# Nanobody design against the Proteus capsid cement protein

Target, the capsid cement protein from Proteus: MAKNYIQAGNTIAIHNTTQHRIKSGQLVFVGKIATVALTDIAIKSVGDGITEGVFLLNKKVGITLKAGTVALVKNNEVVETEGMPAGMVWQDVEASDSAIAVKLNVAMPKQE

Starting nanobody, numbered sequentially along the chain: EVQLVESGGGLVQPGGSLTLSCAASGFTSDNYQDAWYRQAPGKKRELVAGIDTDGDPVYDDSVKGRFTISRDNAKNSVYLQMNSLRAEDTAVYYCARRDLSSGGPGYLVWGQGTLVTVSS

All structures and binding outcomes here are computed predictions, not laboratory measurements.

## CDR3 and the target surface around N58

Round 1 changes R to L at position 98, in the binder's CDR3, after which the binder is predicted to hold the target far more loosely than the starting design does. R98 lies against target N58 and S98, and hydrogen bonds to N58 and to the backbone of K59 and S98. A leucine side chain cannot donate hydrogen bonds, which may be why the variant has no reliable placement. The starting design remains the current lead.

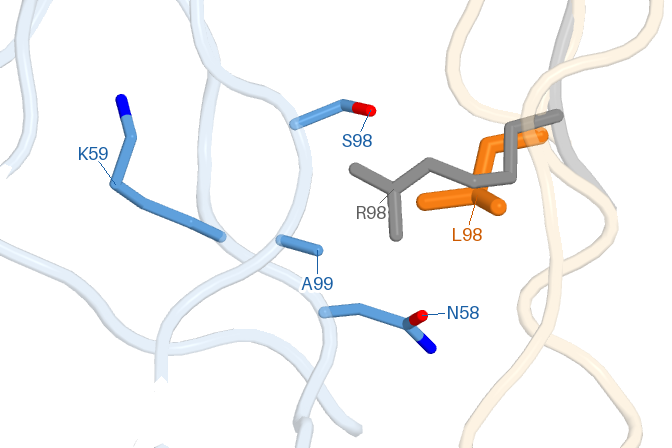
R to L at position 98, with the old side chain in gray, the new one in orange, and target N58, K59, S98 and A99 in blue. These views use one predicted model apiece and draw its polar contacts as dashes; only those that persist from model to model count as bonds in the text.

In round 2, R to E at position 98 is strongly detrimental to predicted binding. The complex is too uncertain to show new contacts. Glutamate is polar, but it reverses the charge and accepts hydrogen bonds where arginine donates them, so polarity alone seems insufficient here.

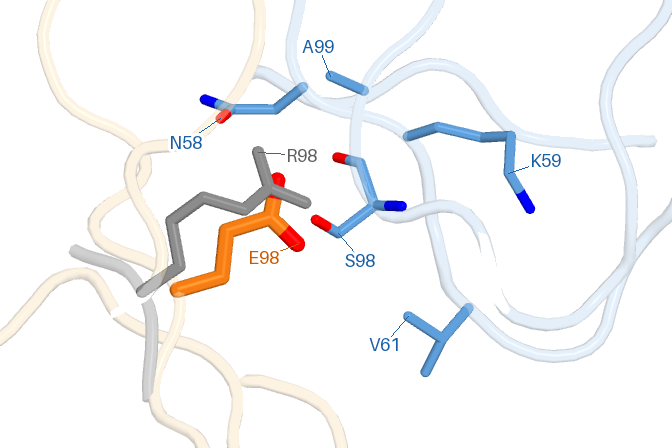
R to E at position 98, laid onto the earlier design's pose, with target N58, K59, V61 and S98.

Round 3 tries S to H at position 101, also in CDR3. Should it be adopted, the target is expected to be held about equally tightly. Serine only grazes target N76, whereas histidine hydrogen bonds to it. Meanwhile, the backbone of binder L100 switches its hydrogen bond from target N76 to N58. The rearrangement brings no clear benefit, and S101 stays.

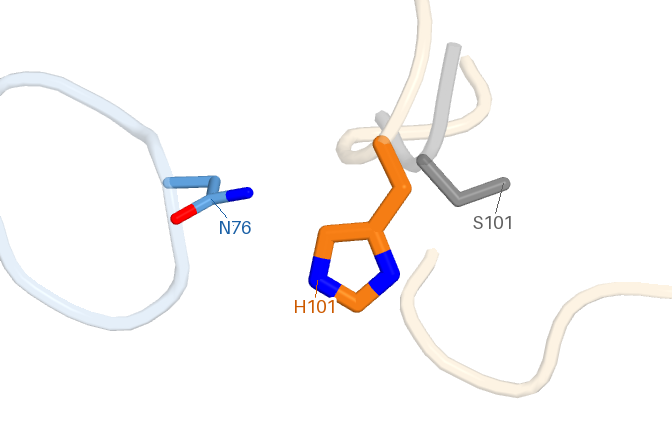
S to H at position 101, with target N76.

## CDR1, CDR2 and CDR3 along the target's loops

Round 4 combines Q to Y at position 33, G to I at position 50 and S to G at position 101, and the prediction is a loss in affinity. In the current lead, Q33 of CDR1 hydrogen bonds to target E77 and the K59 backbone while resting against V61. Binder G50, in CDR2, only brushes target V61, as binder S101 does target N76. The variant cannot be placed reliably, and this round alone cannot divide the blame.

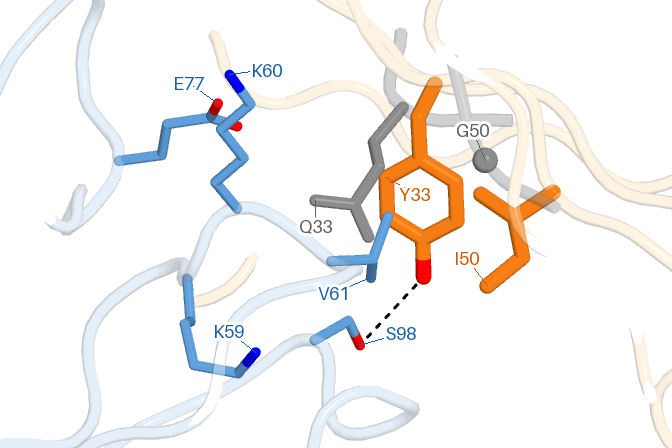
Q to Y at position 33 and G to I at position 50, with target K59, K60, V61 and E77.

After round 5's lone substitution, Q to Y at position 33, the modelled binder grips more loosely than the current lead. Its placement is again uncertain, so tyrosine is harmful without the other two changes. The rigid ring may be too bulky for the space where glutamine reaches both target K59 and E77.

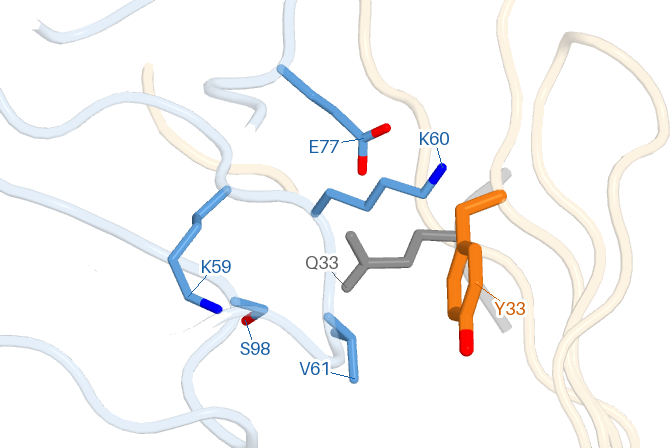
Q to Y at position 33, with target K59, K60, V61, E77 and S98.

As far as predicted binding goes, round 6's D to L at position 99 is severely detrimental. This CDR3 aspartate hardly meets target N58, and the variant yields no trustworthy complex, so direct contacts do not explain the loss. D99 may help shape the loop that presents binder R98 and L100.

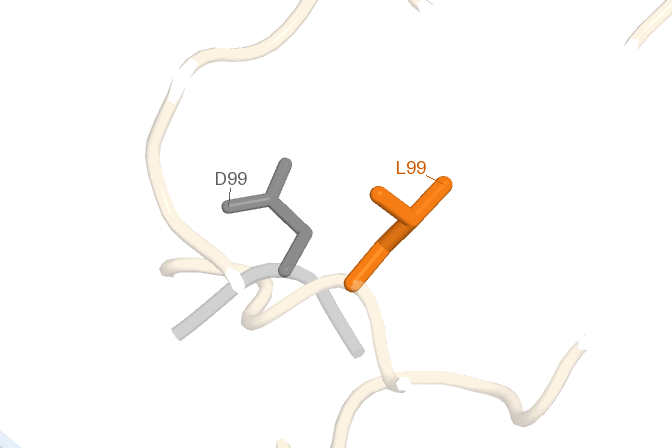
D to L at position 99, with no target residue close enough to be drawn.

Round 7 makes L to T at position 100. If adopted, it is expected to weaken the hold on the target. The leucine side chain rests against target N58 and E77, while its backbone hydrogen bonds to N76. The variant has no dependable pose, but the shorter, more polar threonine plausibly covers that surface less well.

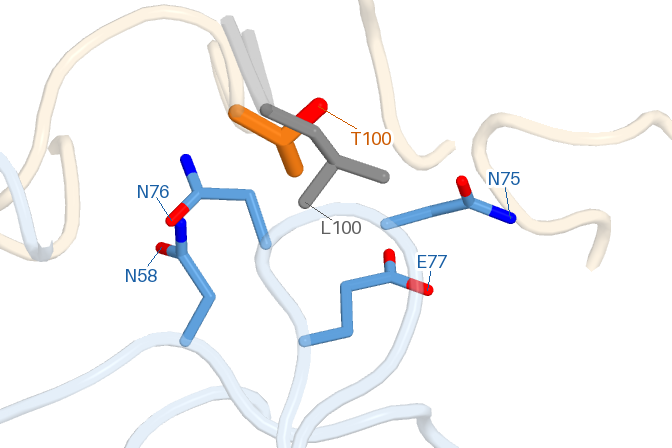
L to T at position 100, with target N58, N75, N76 and E77.

For round 8, T to S at position 53 in CDR2, the computed result is a gain in affinity. Threonine has no steady contact with the target, but serine hydrogen bonds to target N75. Both carry a hydroxyl, so removing the methyl group may let it turn toward the asparagine's amide. This variant becomes the current lead.

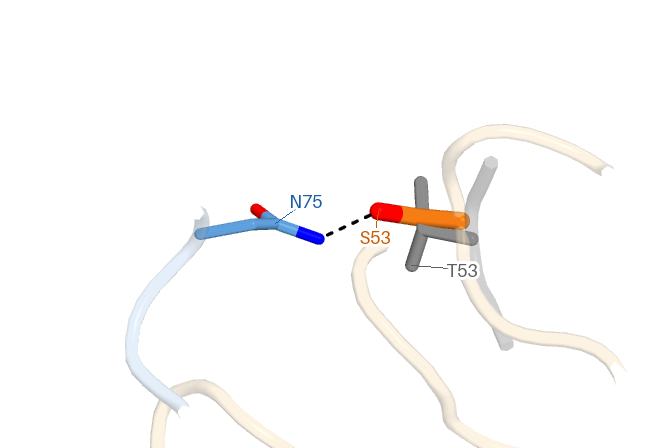
T to S at position 53, with target N75.

After R to Y at position 98 in round 9, the binder is predicted to hold on more loosely than the current lead. Tyrosine settles against target V61 and S98, but lacks arginine's hydrogen bonds to N58 and the S98 backbone. Binder G104 also loses its backbone bond to target G25, and binder L108 its contact with target S98. Ring packing appears to be an incomplete replacement for arginine's polar contacts.

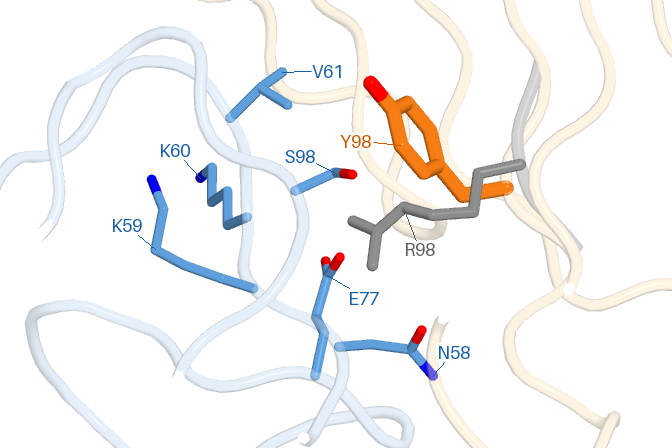
R to Y at position 98, with target N58, K59, V61, E77 and S98.

In round 10, L to H at position 100 is detrimental to modelled binding. Histidine hydrogen bonds to target E77 and the N75 backbone, and the backbone bond to target N76 survives. However, the packing against target N58 goes, as do the bonds from binder S53 to target N75 and from binder G104 to target G25. The new bonds apparently do not repay those losses.

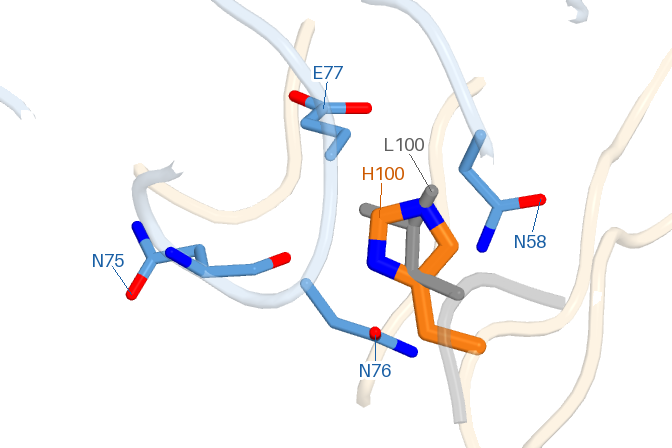
L to H at position 100, with target N58, N75, N76 and E77.

Round 11 tries G to N at position 50. Should it be adopted, the predicted hold will be weaker. Asparagine presses against target V61, which glycine only skims, but binder V58 loses its own contact with that valine. Binder framework residue Y37 also loses its packing and hydrogen bond with target S96. A side chain here may nudge the neighbouring surfaces apart.

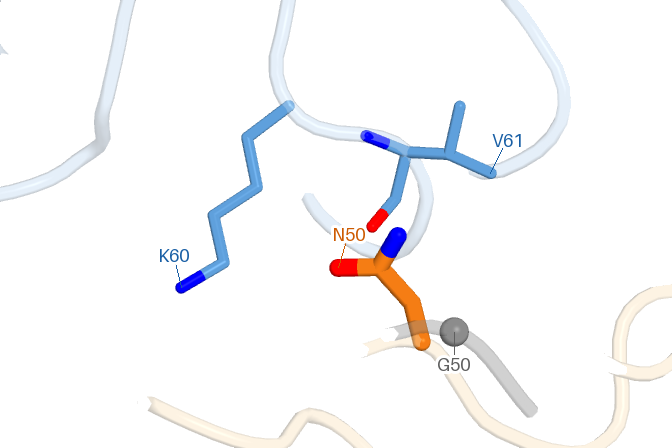
G to N at position 50, with target K60 and V61.

Round 12 brings D to W at position 52, D to W at position 56 and G to N at position 104, for a large computed loss in affinity. In CDR2, D52 forms a salt bridge with target K60, though it sits near the like charge of target E77, and D56 just reaches the same lysine. Binder G104 bonds backbone to backbone with target G25. The variant's position is unresolved. Lost charge pairing, added bulk and reduced loop flexibility are all possible causes, and none is isolated.

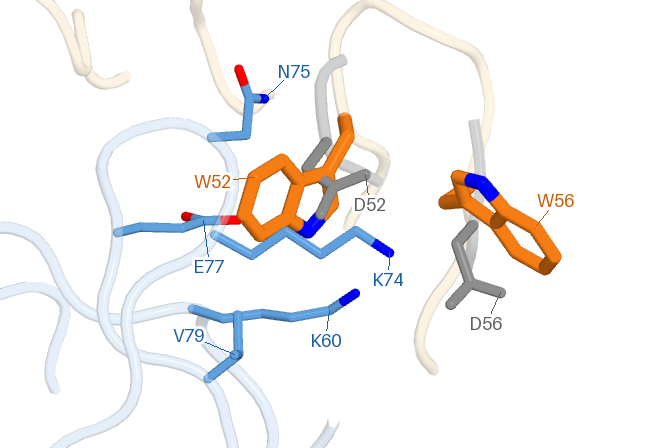
D to W at positions 52 and 56, laid onto the earlier design's pose, with target K60, K74, N75 and E77.

Round 13 repeats R to L at position 98, now with S53 present, and the modelled binder holds on far more loosely than the current lead. No credible complex emerges. As in round 1, leucine cannot supply the hydrogen bonds to target N58 and the S98 backbone, and the change in CDR2 does not rescue it.

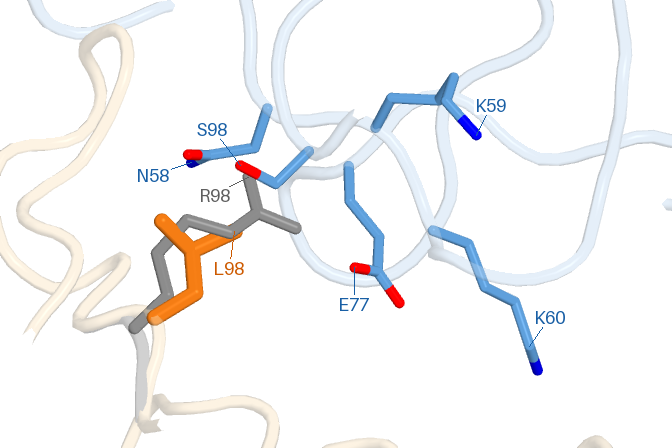
R to L at position 98, laid onto the earlier design's pose, with target N58, K59, E77 and S98.

For predicted binding, round 14's D to W at position 54 is detrimental. This CDR2 aspartate forms a salt bridge with target K74, while tryptophan makes only glancing contact with target N75. The large neutral ring seems to give up a charge pair without finding a surface to cover.

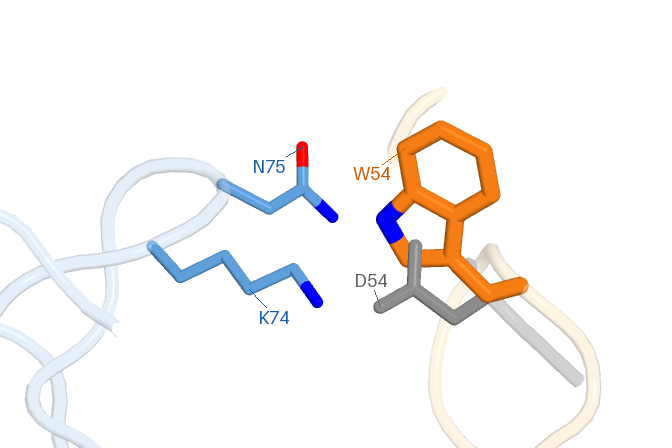
D to W at position 54, with target K74 and N75.

## CDR3 from position 98 to 108

Round 15 makes L to H at position 108. If it is adopted, the target is expected to be held more tightly. Leucine leans on target S98, whereas histidine has no lasting target contact. Elsewhere, binder Y107 now meets target S98, and the backbone of binder L47 bonds to target S96. Binder Q33 leaves target V61, and binder D52 loses both its salt bridge with target K60 and its unfavourable closeness to E77. These mixed changes suggest a shift in seating but do not clearly explain the gain. The variant, carrying S53 and H108, becomes the current lead.

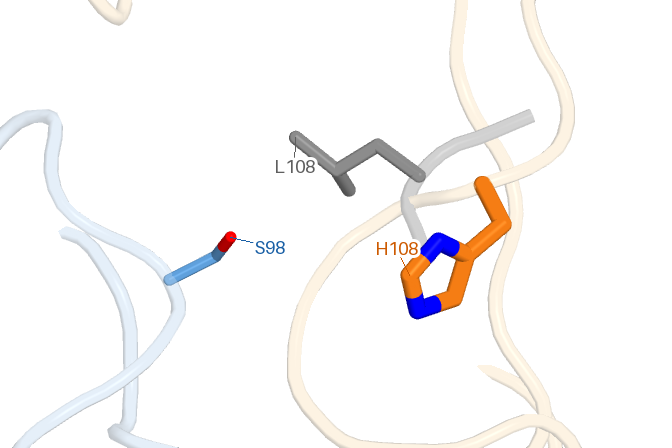
L to H at position 108, with target S98.

Round 16 combines R to Y at position 98, L to P at position 100 and P to G at position 105, giving a large predicted loss in affinity. In the current lead, R98 has a salt bridge with target E77 as well as its hydrogen bonds. Binder L100 covers target N58 and E77, and binder P105 sits on target strand residues L56 and L57. The variant cannot be positioned with confidence. Tyrosine alone is harmful in round 9, and the proline changes may also distort the loop, but their shares are unknown.

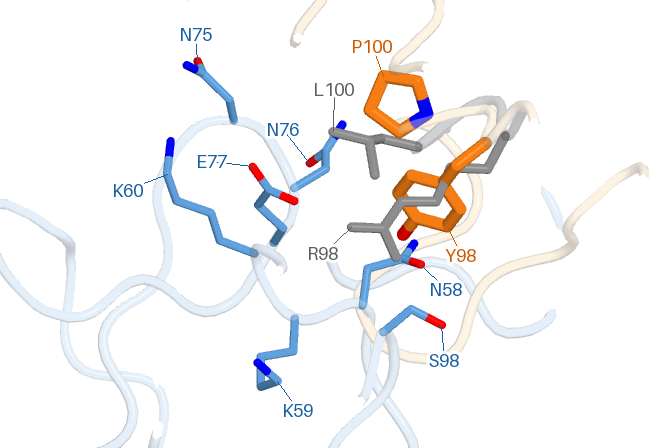
R to Y at position 98 and L to P at position 100, laid onto the earlier design's pose, with target N58, K59, N76, E77 and S98.

After round 17's R to D at position 98, S to H at position 101 and P to I at position 105, the predicted grip is looser than the current lead's. Aspartate keeps only faint contact with target N58 and S98, losing arginine's hydrogen bonds and salt bridge. Binder H101 stays marginal, while I105 covers target L56 and L57 and reaches A99. Binder Q33 regains its bond to the target K59 backbone and binder D52 its salt bridge with target K60, but binder L47 loses its bond to target S96. Earlier rounds point to the missing arginine, though this variant does not isolate it.

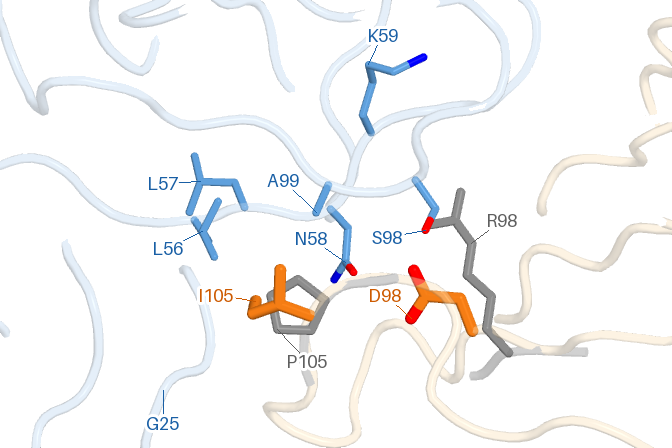
R to D at position 98 and P to I at position 105, with target L56, L57, N58, S98 and A99.

In round 18, S to D at position 102 is detrimental to computed binding. Serine lightly brushes target K23, and aspartate instead skims target N76. Binder D52 recovers its salt bridge with target K60, and the binder L100 backbone its bond to target N76, so the contacts do not account for the loss.

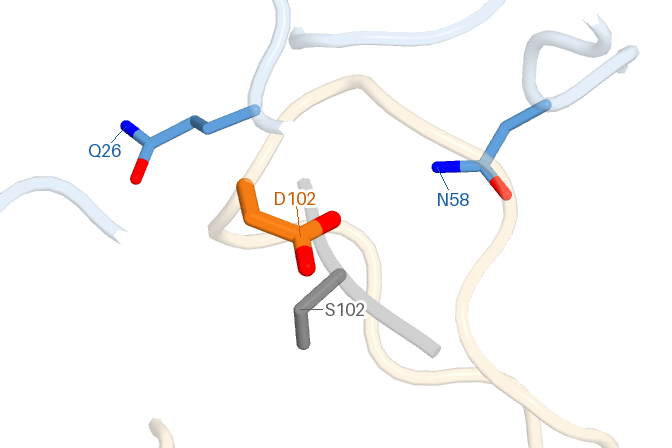
S to D at position 102, with the old binder laid onto the new pose, and target Q26 and N58.

## Contacts with target V61, E77 and S98

Round 19 joins Q to A at position 33, V to T at position 58 and Y to P at position 107, and the prediction is a gain in affinity. In CDR2, valine rests on target V61. Threonine has a similar shape but carries a hydroxyl, and it hydrogen bonds to the V61 backbone while lying against target G62. Alanine gives up glutamine's bond to target E77, and proline gives up tyrosine's contact with target S98.

Elsewhere, binder D52 pairs with target K60 again and binder S53 bonds to target N75, while binder Y37 and L47 lose their hydrogen bonds to target S96. The new threonine bond is a plausible contributor, but no single substitution can take the credit. All three are carried forward.

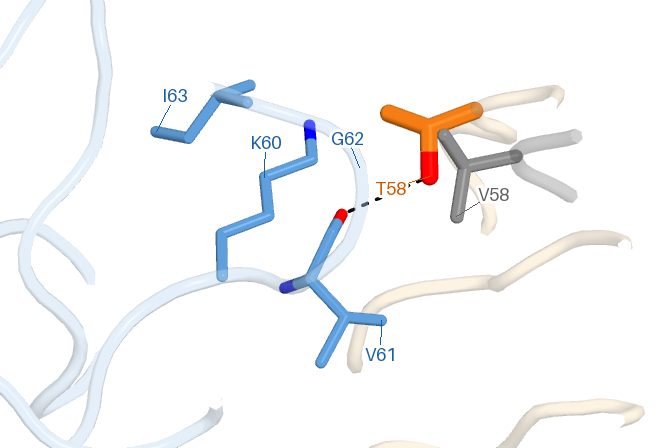
V to T at position 58, with target K60, V61, G62 and I63.

## The whole interface

The best design is the round 19 variant, which differs from the start by A33, S53, T58, P107 and H108. It is predicted to bind far better than the starting nanobody, and its interface is modelled with confidence.

Final sequence: EVQLVESGGGLVQPGGSLTLSCAASGFTSDNYADAWYRQAPGKKRELVAGIDSDGDPTYDDSVKGRFTISRDNAKNSVYLQMNSLRAEDTAVYYCARRDLSSGGPGPHVWGQGTLVTVSS

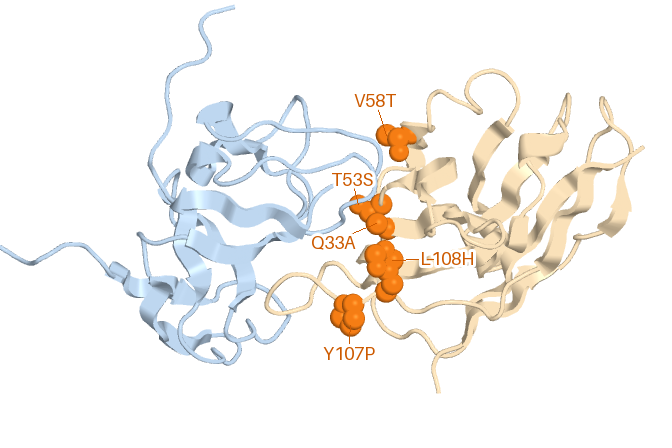
The whole final complex, with the target in pale blue, the binder in pale orange and the side chains that differ from the start as orange spheres.

The predictions favor a binder anchored by arginine at position 98, which hydrogen bonds to target N58 and the K59 backbone and pairs with E77. Around it, they favor nonpolar cover, with binder L100 over target N58 and E77 and binder P105 over target L56, L57 and A99. The backbone of binder G106 adds a bond to target N58, and framework L47 rests on target V61 and S96.

In CDR2, the favored side chains are short and polar. Aspartates at 52 and 54 meet target K60 and K74, serine at 53 bonds to target N75, and threonine at 58, tested only in combination, bonds to the target V61 backbone. Histidine is preferred to leucine at 108, despite making no steady contact.

The predictions argue against replacing binder R98, and against tyrosine at 33, asparagine at 50, tryptophan at 54, leucine at 99, threonine or histidine at 100 and aspartate at 102. They also favor judging a substitution across the whole interface, since a new local contact can come with losses elsewhere.